# An Antibody Fv Against a Fern Thioredoxin Domain

How does an antibody grip a surface where greasy side chains sit beside carboxylates? Covering the hydrocarbon is favorable, but covering a charge strips away its water, and something has to compensate. That was the problem posed by this site on a thioredoxin domain-containing protein from Pteridaceae.

The target sequence, possibly one domain of the protein: MGDQCFVNICESLAAWEQRIVEATSQSRLVVVDCMARWCGPCKYMRPHFDNLSRRYPHVLFLRVDIDQLRSLAIDMDIQGFPTFIFIKNGREIERLLGANKEELQQKVALHAQQMNHYSHALTSHHALS

The starting Fv: VH: QVQLQQPGAELVKPGASVKLSCKASGYTSTNDLSHWVKQRPGRGLEWIGRINLDSGGTAYNEKFKSKATLTVDKPSSTAYMALSSLTSADSAVYYCARGLLVTSLGSPYWGQGTTLTVSS VL: QAVVTQESALTTSPGETVTLTCRSSTGAITGNNSLNWVQEKPDHLFTGLIGGTSARLPGVPARFSGSLIGDKAALTITGGQTEDEAIYFCALRYLSYYVFGGGTKLTVL

The predicted pose of the binder on its target:
């Protein structure tokens, strides 16, 4: 509620795919909240996810309503809600199922810390394309 | 550089089954999709299906649901397509492709294709 | 099953801009059809160009762009090169499956 300006909502497969390509070109960690609007545990996790998006401004936080993007749910084999997916360089590196805010916070901190080891060479290549 | 390796040719008899492979090199297993495409002369391209390389989850073109079975060997980064009850209509070039969905390191690369000949 | 339609052939010249189109028999193409453009070079080499309607795949030259125009999807080559002479296929996603168009032969004179 109110503070979703730091979380990017993907309303189409095109938006999803564009965000992943952009994040890959920028070597940014992506954290995805795969949710459903009817899902109580998803609603519980939303403010915690939104707060994390404010704490980690260099991480791209996405939200996907899997009922609206069923093709993505099928492709990613989403088994339940909420599911949090960590993506780096276009590759899923971790997946969390369920409404465990402590685990989510710990994993965001872990993977965002690893992001601080930016690839020194790749940034130059992306600027040329 | 990612390379997708497919056998060049397979010759089989009608009624038999064949298992076509697509092995990635220079590439680690990810939540990537391996797509399979059939090409016959003058008939364009037909999407057969795809498999999620991490989960094994599949999706098929309805036309091929009873013909093709997709599997993956995750440790070797090898996707497989088994084709059953072969007929002359199954003679075609079969391509594997990756990078059509960007949940992974995504690659625009296609394999060179396997030419399947079903002949008595 | 859906039918995906493309121009059979187009001709352009080096430095010109050309737009290839892709149409769905089921209605207007949207971002949920996850349009893909694939290039087949004359030696039977297939390369993916565009995914997700407009997302340029890694290593694809910036002169290639994808978009939606009216009810159709489009691949635009801005400042075409002689090496862009190829057959271009669109593939449209319908929830869990894809359908290829018939392909457009682009000639660069």
């Amino acid at each position: 509620m109110g503070d979703q300006c730091f979380v990017n909502i993907c309303e189409s497969l095109a938006a999803w795919e564009q965000r992943i390509v952009e994040a890959t070109s920028q070597s940014r960690l992506v954290v995805v909240d795969c949710m459903a609007r009817w899902c109580g545990p998803c609603k519980y996790m939303r403010p915690h996810f939104d707060n994390l998006s404010r704490r980690y401004p260099h991480v791209l936080f996405l939200r996907v309503d899997i009922d609206q993007l069923r093709s993505l749910a099928i492709d990613m084999d989403i088994q339940g809600f909420p599911t949090f997916i960590f993506i780096k360089n276009g590759r899923e590196i971790e997946r969390l199922l369920g409404a465990n805010k402590e685990e989510l916070q710990q994993k965001v901190a872990l993977h965002a810390q690893q992001m601080n080891h930016y690839s020194h060479a790749l940034t130059s290549h992306h600027a040329l394309s | 550089q990612v390379q997708l390796q497919q056998p060049g040719a397979e010759l089989v008899k009608p009624g038999a089954s064949v298992k076509l492979s697509c092995k990635a090199s220079g590439y680690t297993s990810t939540n990537d999709l391996s797509h399979w495409v059939k090409q016959r002369p003058g008939r364009g391209l037909e999407w057969i299906g795809r498999i999620n390389l991490d989960s094994g989850g599949t999706a098929y073109n309805e036309k091929f649901k009873s013909k093709a079975t997709l599997t993956v060997d995750k440790p070797s980064s090898t996707a497989y397509m088994a084709l059953s009850s072969l007929t002359s209509a199954d003679s075609a070039v079969y391509y594997c492709a990756r990078g059509l969905l960007v949940t992974s390191l995504g690659s625009p690369y296609w394999g060179q294709g396997t030419t399947l000949t079903v002949s008595s | 099953q859906a039918v995906v339609t493309q121009e059979s052939a187009l001709t352009t010249s080096p430095g010109e801009t050309v737009t290839l189109t892709c149409r769905s028999s089921t209605g207007a193409i949207t971002g949920n059809n996850s349009l893909n453009w694939v290039q087949e070079k004359p030696d039977h080499l297939f390369t993916g160009l565009i995914g997700g309607t407009s997302a340029r795949l890694p290593g694809v030259p910036a002169r290639f762009s994808g978009s939606l125009i009216g009810d159709k999807a489009a691949l635009t080559i801005t400042g075409g090169q002689t090496e862009d002479e190829a057959i271009y296929f669109c593939a449209l996603r319908y929830l869990s499956y894809y359908v290829f168009g018939g392909g457009t032969k682009l000639t660069v004179l």

Every structure and every effect on binding here was computed, and none was measured. The prefixes H: and L: mark the antibody's heavy and light chains, unprefixed residues belong to the target, and numbering is sequential along each chain.

The site joined two helical stretches, one bearing Leu13 and Glu17 and the other Ser71 and Asp75, to a strand bearing Arg91 and Glu92. At each step, a script edited the incumbent, the best design so far.

## The third CDRs and the helical face

Step 1 scored the H:p.Thr103Leu/L:p.Leu95Asp variant, and the verdict was a large predicted benefit. In CDR-H3, threonine had grazed Trp16 and Leu72, while the leucine made no persistent contact in this model. In CDR-L3, L:Leu95 had rested against Arg70, Ser71 and Ile74, whereas the aspartate only brushed Ser71.

Those changes did not explain the gain. Elsewhere, L:Gly52 and L:Ser54 formed hydrogen bonds to Gln18, and L:Arg93 reached Leu13, so the Fv may have settled differently. Both edits were carried forward.

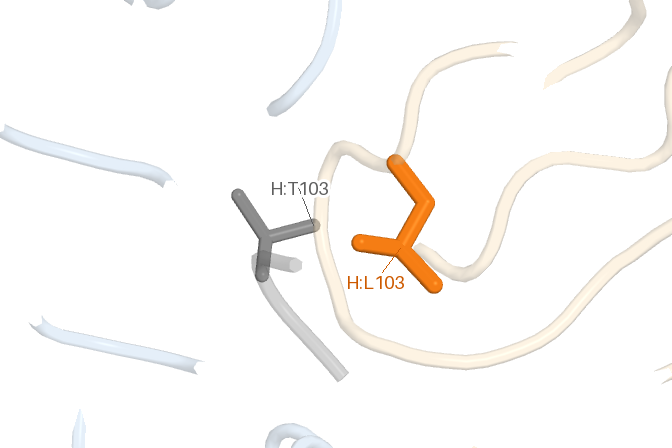
H:p.Thr103Leu, with the old binder overlaid on the new pose and no target residue near enough to draw; close-ups show old side chains in gray, new ones in orange and the target in blue. The close-ups each come from a single predicted structure, whose polar contacts are dashed; some don't hold up in repeat predictions, and the text doesn't count them.

Step 2, H:p.Asp54Gly/L:p.Ser34Leu/L:p.Ser96Val, was probably a better binder, by prediction. Position H:54 made no lasting contact either way. In CDR-L1, leucine gave up the serine's hydrogen bond to Glu17 and lay against both Leu13 and Glu17, while H:Ser104 supplied the carboxylate with a new hydrogen bond. In CDR-L3, valine met Ser71 and Ile74, where serine had been unengaged.

Plausibly, more hydrocarbon was covered while Glu17 kept a polar partner, although no edit was tested alone. This became the incumbent, and in its model H:Leu103 nestled against Leu13, Trp16, Leu72 and Asp75.

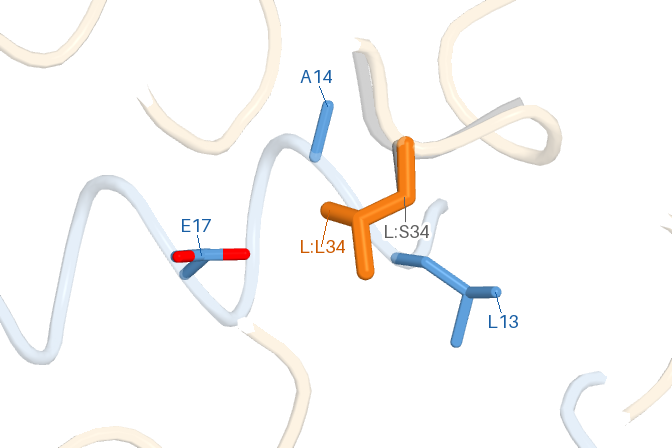
L:p.Ser34Leu beside target Leu13, Ala14 and Glu17.

## CDR-L2 at Gln18 and CDR-H2 at Asp77

As a result of H:p.Leu101Met/L:p.Gly52Tyr in step 3, predicted affinity fell sharply. Methionine leaned on Gly90, which the CDR-H3 leucine had only skimmed. Tyrosine spread across Ala14, Glu17, Gln18 and Val21, but the hydrogen bonds to Gln18 from the L:52 backbone and L:Ser54 disappeared. The ring may have wedged CDR-L2 away from the helix. The incumbent stayed.

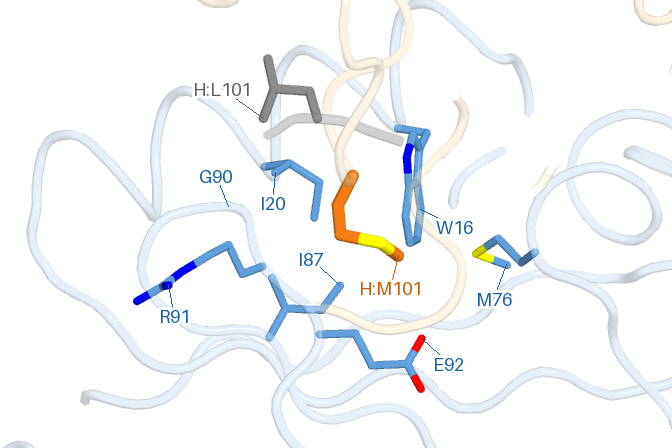
H:p.Leu101Met among target Trp16, Ile20, Met76, Ile87, Gly90, Arg91 and Glu92.

Step 4 scored H:p.Ser55Lys/L:p.Asn36Asp as detrimental to predicted binding, and it was dropped. H:Ser55 had hydrogen-bonded to Asp77; lysine stayed alongside but formed neither that bond nor a salt bridge. Position L:36 had no stable contact before or after, though L:Gly52 lost its bond to Gln18. A short hydroxyl may have suited Asp77 better than a long, flexible amine.

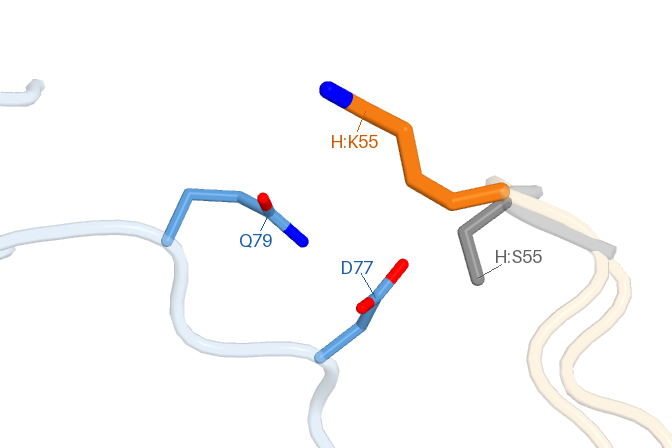
H:p.Ser55Lys near target Asp77 and Gln79.

Step 5, H:p.Asn52Lys/L:p.Gly52Phe, was probably a far worse binder in the model, and was discarded. Lysine kept the asparagine's hydrogen bond to the Asp75 backbone and added a salt bridge to Asp77, but brought its charge close to Arg95. Phenylalanine covered the same residues as tyrosine had, again without the backbone bond to Gln18. The bonds from H:Asn31 to Glu92 and H:Ser104 to Glu17 also went. Either bulk or repulsion could have been responsible.

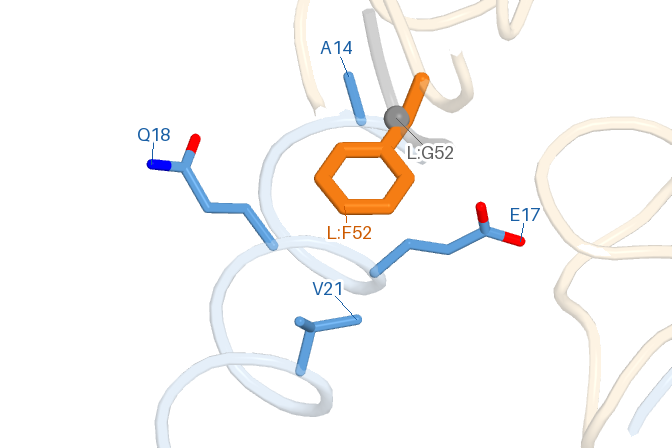
L:p.Gly52Phe against target Ala14, Glu17, Gln18 and Val21.

## CDR-H3, from Leu13 to Gly90

With H:p.Leu103His/H:p.Ser104His/L:p.Leu34Phe in step 6, expected affinity decreased steeply, so the incumbent remained. H:His103 retained Leu72 and Asp75 but lost Leu13 and Trp16. H:His104 touched Glu17 without the serine's hydrogen bond, and L:Phe34 met the same residues as leucine. These rings may have crowded the helix, since the CDR-L2 bonds to Gln18 vanished too.

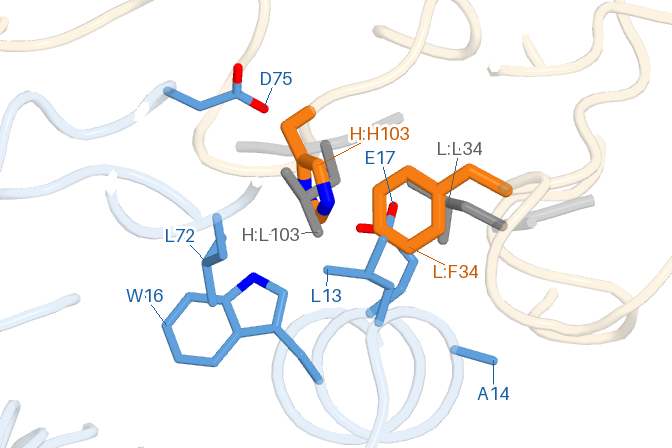
H:p.Leu103His and L:p.Leu34Phe with target Leu13, Ala14, Trp16, Glu17, Leu72 and Asp75.

Step 7 scored H:p.Asp32Glu/H:p.Val102Tyr, and the predicted effect was inconsequential. Either acid at H:32 only grazed Arg91, and neither side chain at H:102 engaged the target consistently. H:Leu101 picked up Arg91 and Glu92 to no evident advantage. The edited positions seemed peripheral, and the incumbent was kept.

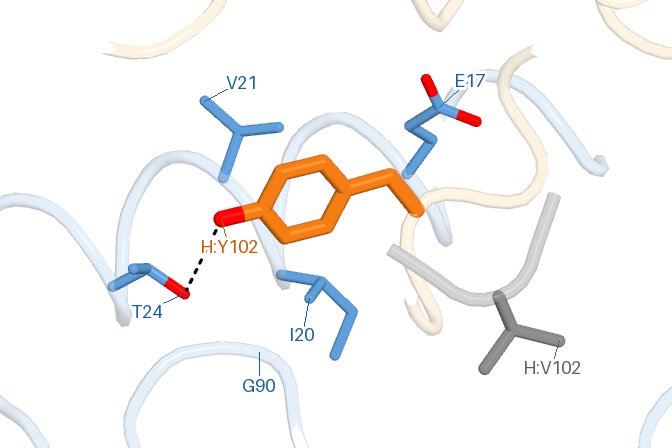
H:p.Val102Tyr, with the old binder overlaid on the new pose, near target Glu17, Ile20, Val21, Thr24 and Gly90.

Step 8, H:p.Leu100Pro/H:p.Leu101Thr, was predicted to be a worse binder and was set aside. Proline lost the leucine's contact with Gly90, and threonine, like its predecessor, only skimmed Ile20 and Gly90. Proline restricts the backbone and lacks an amide hydrogen, so it may have altered how CDR-H3 sat.

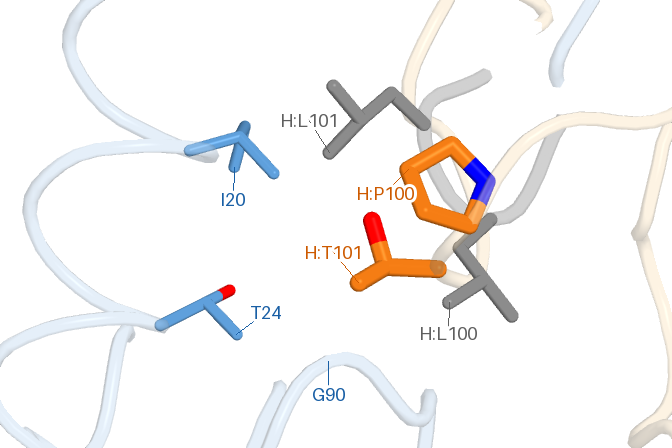
H:p.Leu100Pro and H:p.Leu101Thr, with the old binder overlaid on the new pose, near target Ile20, Thr24 and Gly90.

## The flanks at Arg91 and Ser12

Following H:p.Ser29Arg/L:p.Gly52Met in step 9, computed affinity dropped a long way, and the variant was rejected. In CDR-H1, serine had sat against Arg91; arginine did too, placing like charges together. Methionine touched Glu17 but forfeited the glycine's bond to Gln18, and H:Ser104 let go of Glu17. Even a flexible side chain seemed unwelcome at L:52, although every replacement there had come with another edit.

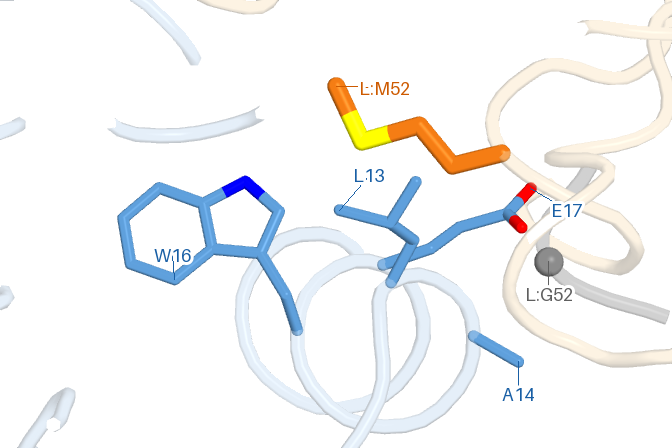
L:p.Gly52Met beside target Leu13, Ala14, Trp16 and Glu17.

Step 10 scored L:p.Asn32Arg/L:p.Leu34Ile as strongly detrimental in the model, leaving the incumbent in place. L:Asn32 had lain against Ser12 and hydrogen-bonded to the Leu13 backbone near the start of the helix. Arginine did neither, merely brushing Leu13. Isoleucine preserved the leucine's partners, so the lost asparagine was the likelier cause.

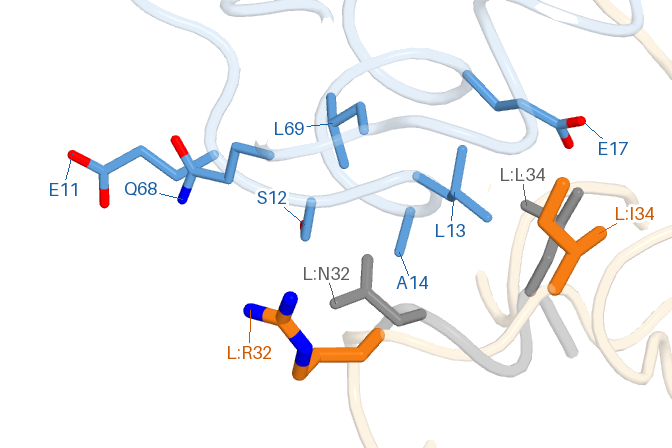
L:p.Asn32Arg and L:p.Leu34Ile with target Glu11, Ser12, Leu13, Ala14, Glu17, Gln68 and Leu69.

## Around Asp75, Met76 and Asp77

Step 11, H:p.Ser55Thr/H:p.Leu103Asp/L:p.Asn32Asp, was probably a much worse binder, as computed, and was not kept. Threonine preserved the serine's interactions with Asp77. L:Asp32 held the bond to Leu13 but lost Ser12. H:Asp103 abandoned all the leucine's packing and put a carboxylate near Asp75. An acid in a greasy patch, beside another acid, was the most plausible liability.

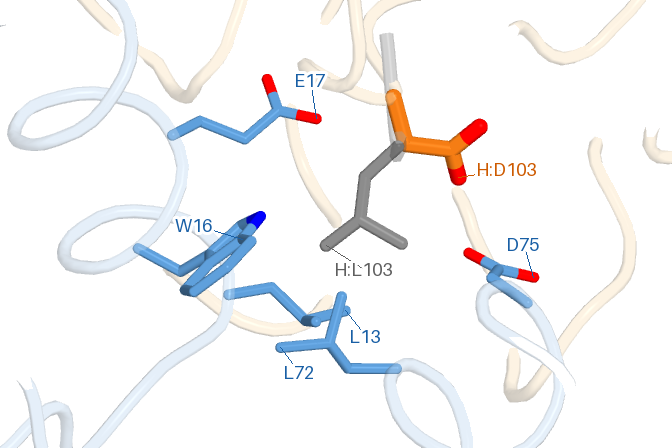
H:p.Leu103Asp among target Leu13, Trp16, Glu17, Leu72 and Asp75.

As a result of H:p.Leu100Pro/H:p.Leu101Ile in step 12, predicted affinity decreased, and the incumbent stood. This time proline kept the Gly90 contact, while isoleucine reached Met76 and Ile87 and formed a backbone hydrogen bond with Gly90. These richer contacts did not explain the decline. Proline, shared with step 8, may have strained the loop.

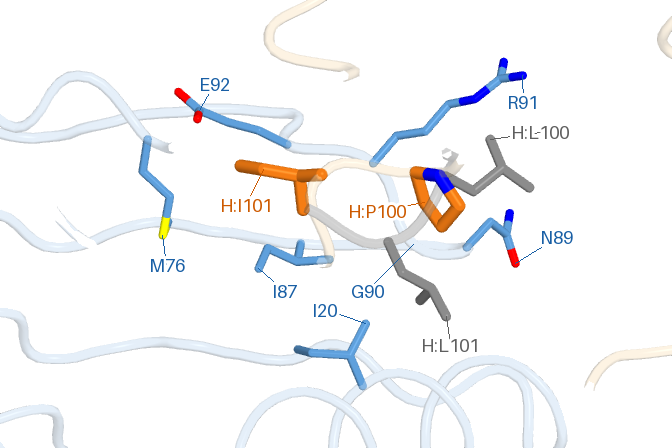
H:p.Leu100Pro and H:p.Leu101Ile with target Ile20, Met76, Ile87, Asn89, Gly90, Arg91 and Glu92.

Step 13 scored H:p.Leu103Met/L:p.Gly31Asp as roughly neutral for predicted binding, so it was not adopted. Methionine kept Leu13, Leu72 and Asp75, though not Trp16. L:Asp31 retained the glycine's backbone bond with Ala14 and added side-chain contact there, while L:Arg93 slipped off Leu13. Another flexible, nonpolar residue apparently sufficed at H:103.

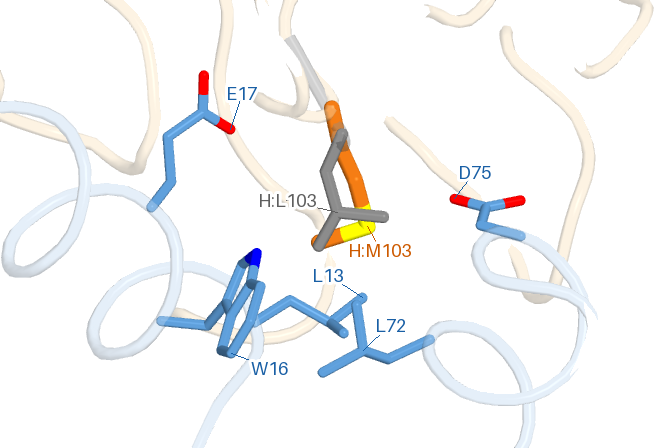
H:p.Leu103Met among target Leu13, Trp16, Glu17, Leu72 and Asp75.

Step 14, H:p.Ser29Glu/H:p.Ser55Arg/L:p.Asn32Thr, was predicted to bind far worse, and was dropped. Glutamate lost the serine's contact with Arg91, despite their opposite charges. H:Arg55 traded the hydrogen bond to Asp77 for a salt bridge with Glu92, but pressed against the positive Arg95. L:Thr32 lost Ser12 and the bond to the Leu13 backbone. Any of these could have contributed.

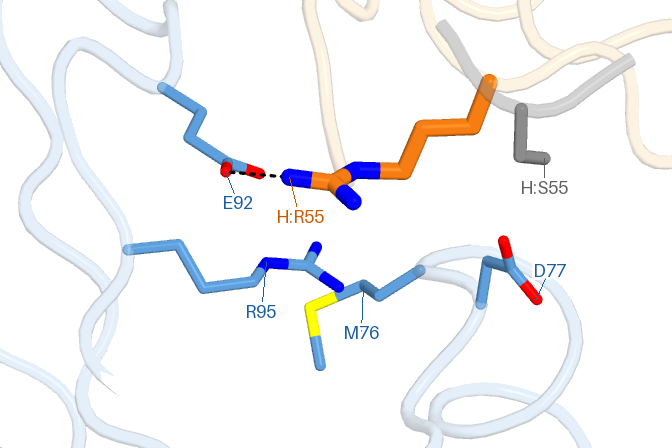
H:p.Ser55Arg with target Met76, Asp77, Glu92 and Arg95.

## What the target asked of a binder

The best design was the incumbent from step 2, carrying H:p.Asp54Gly/H:p.Thr103Leu/L:p.Ser34Leu/L:p.Leu95Asp/L:p.Ser96Val. It was predicted to bind far better than the start, with a confidently modelled interface.

Its sequence: VH: QVQLQQPGAELVKPGASVKLSCKASGYTSTNDLSHWVKQRPGRGLEWIGRINLGSGGTAYNEKFKSKATLTVDKPSSTAYMALSSLTSADSAVYYCARGLLVLSLGSPYWGQGTTLTVSS VL: QAVVTQESALTTSPGETVTLTCRSSTGAITGNNLLNWVQEKPDHLFTGLIGGTSARLPGVPARFSGSLIGDKAALTITGGQTEDEAIYFCALRYDVYYVFGGGTKLTVL

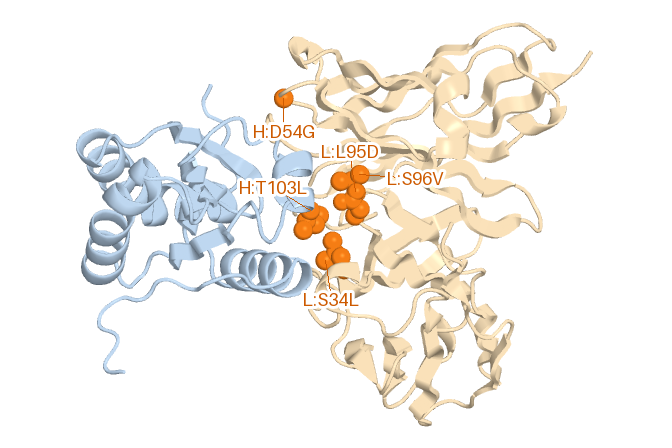
The final complex, with the target in pale blue, the binder in pale orange and side chains that differ from the start as orange spheres.

The predictions favored aliphatic side chains over the helical face: leucine or perhaps methionine at H:103 against Leu13 and Leu72, leucine at L:34 against Leu13, and valine at L:96 against Ile74.

Around them, the favored design gave the target's acids partners. H:Arg50 and L:Arg93 formed salt bridges with Asp75, and H:Asn31 hydrogen-bonded to Glu92, though these positions were never varied. Small hydroxyls at H:104 and H:55 served Glu17 and Asp77. The predictions also favored asparagine at L:32 for the Leu13 backbone, and glycine at L:52, where CDR-L2 met Gln18.

Because edits came in groups, the warnings were inferences. The predictions argued against bulk at L:52, histidine or an acid at H:103, proline at H:100, crowding Glu17 with rings, and long cations near Arg91 or Arg95. Above all, they disfavored adding contact at the expense of hydrogen bonds already in place.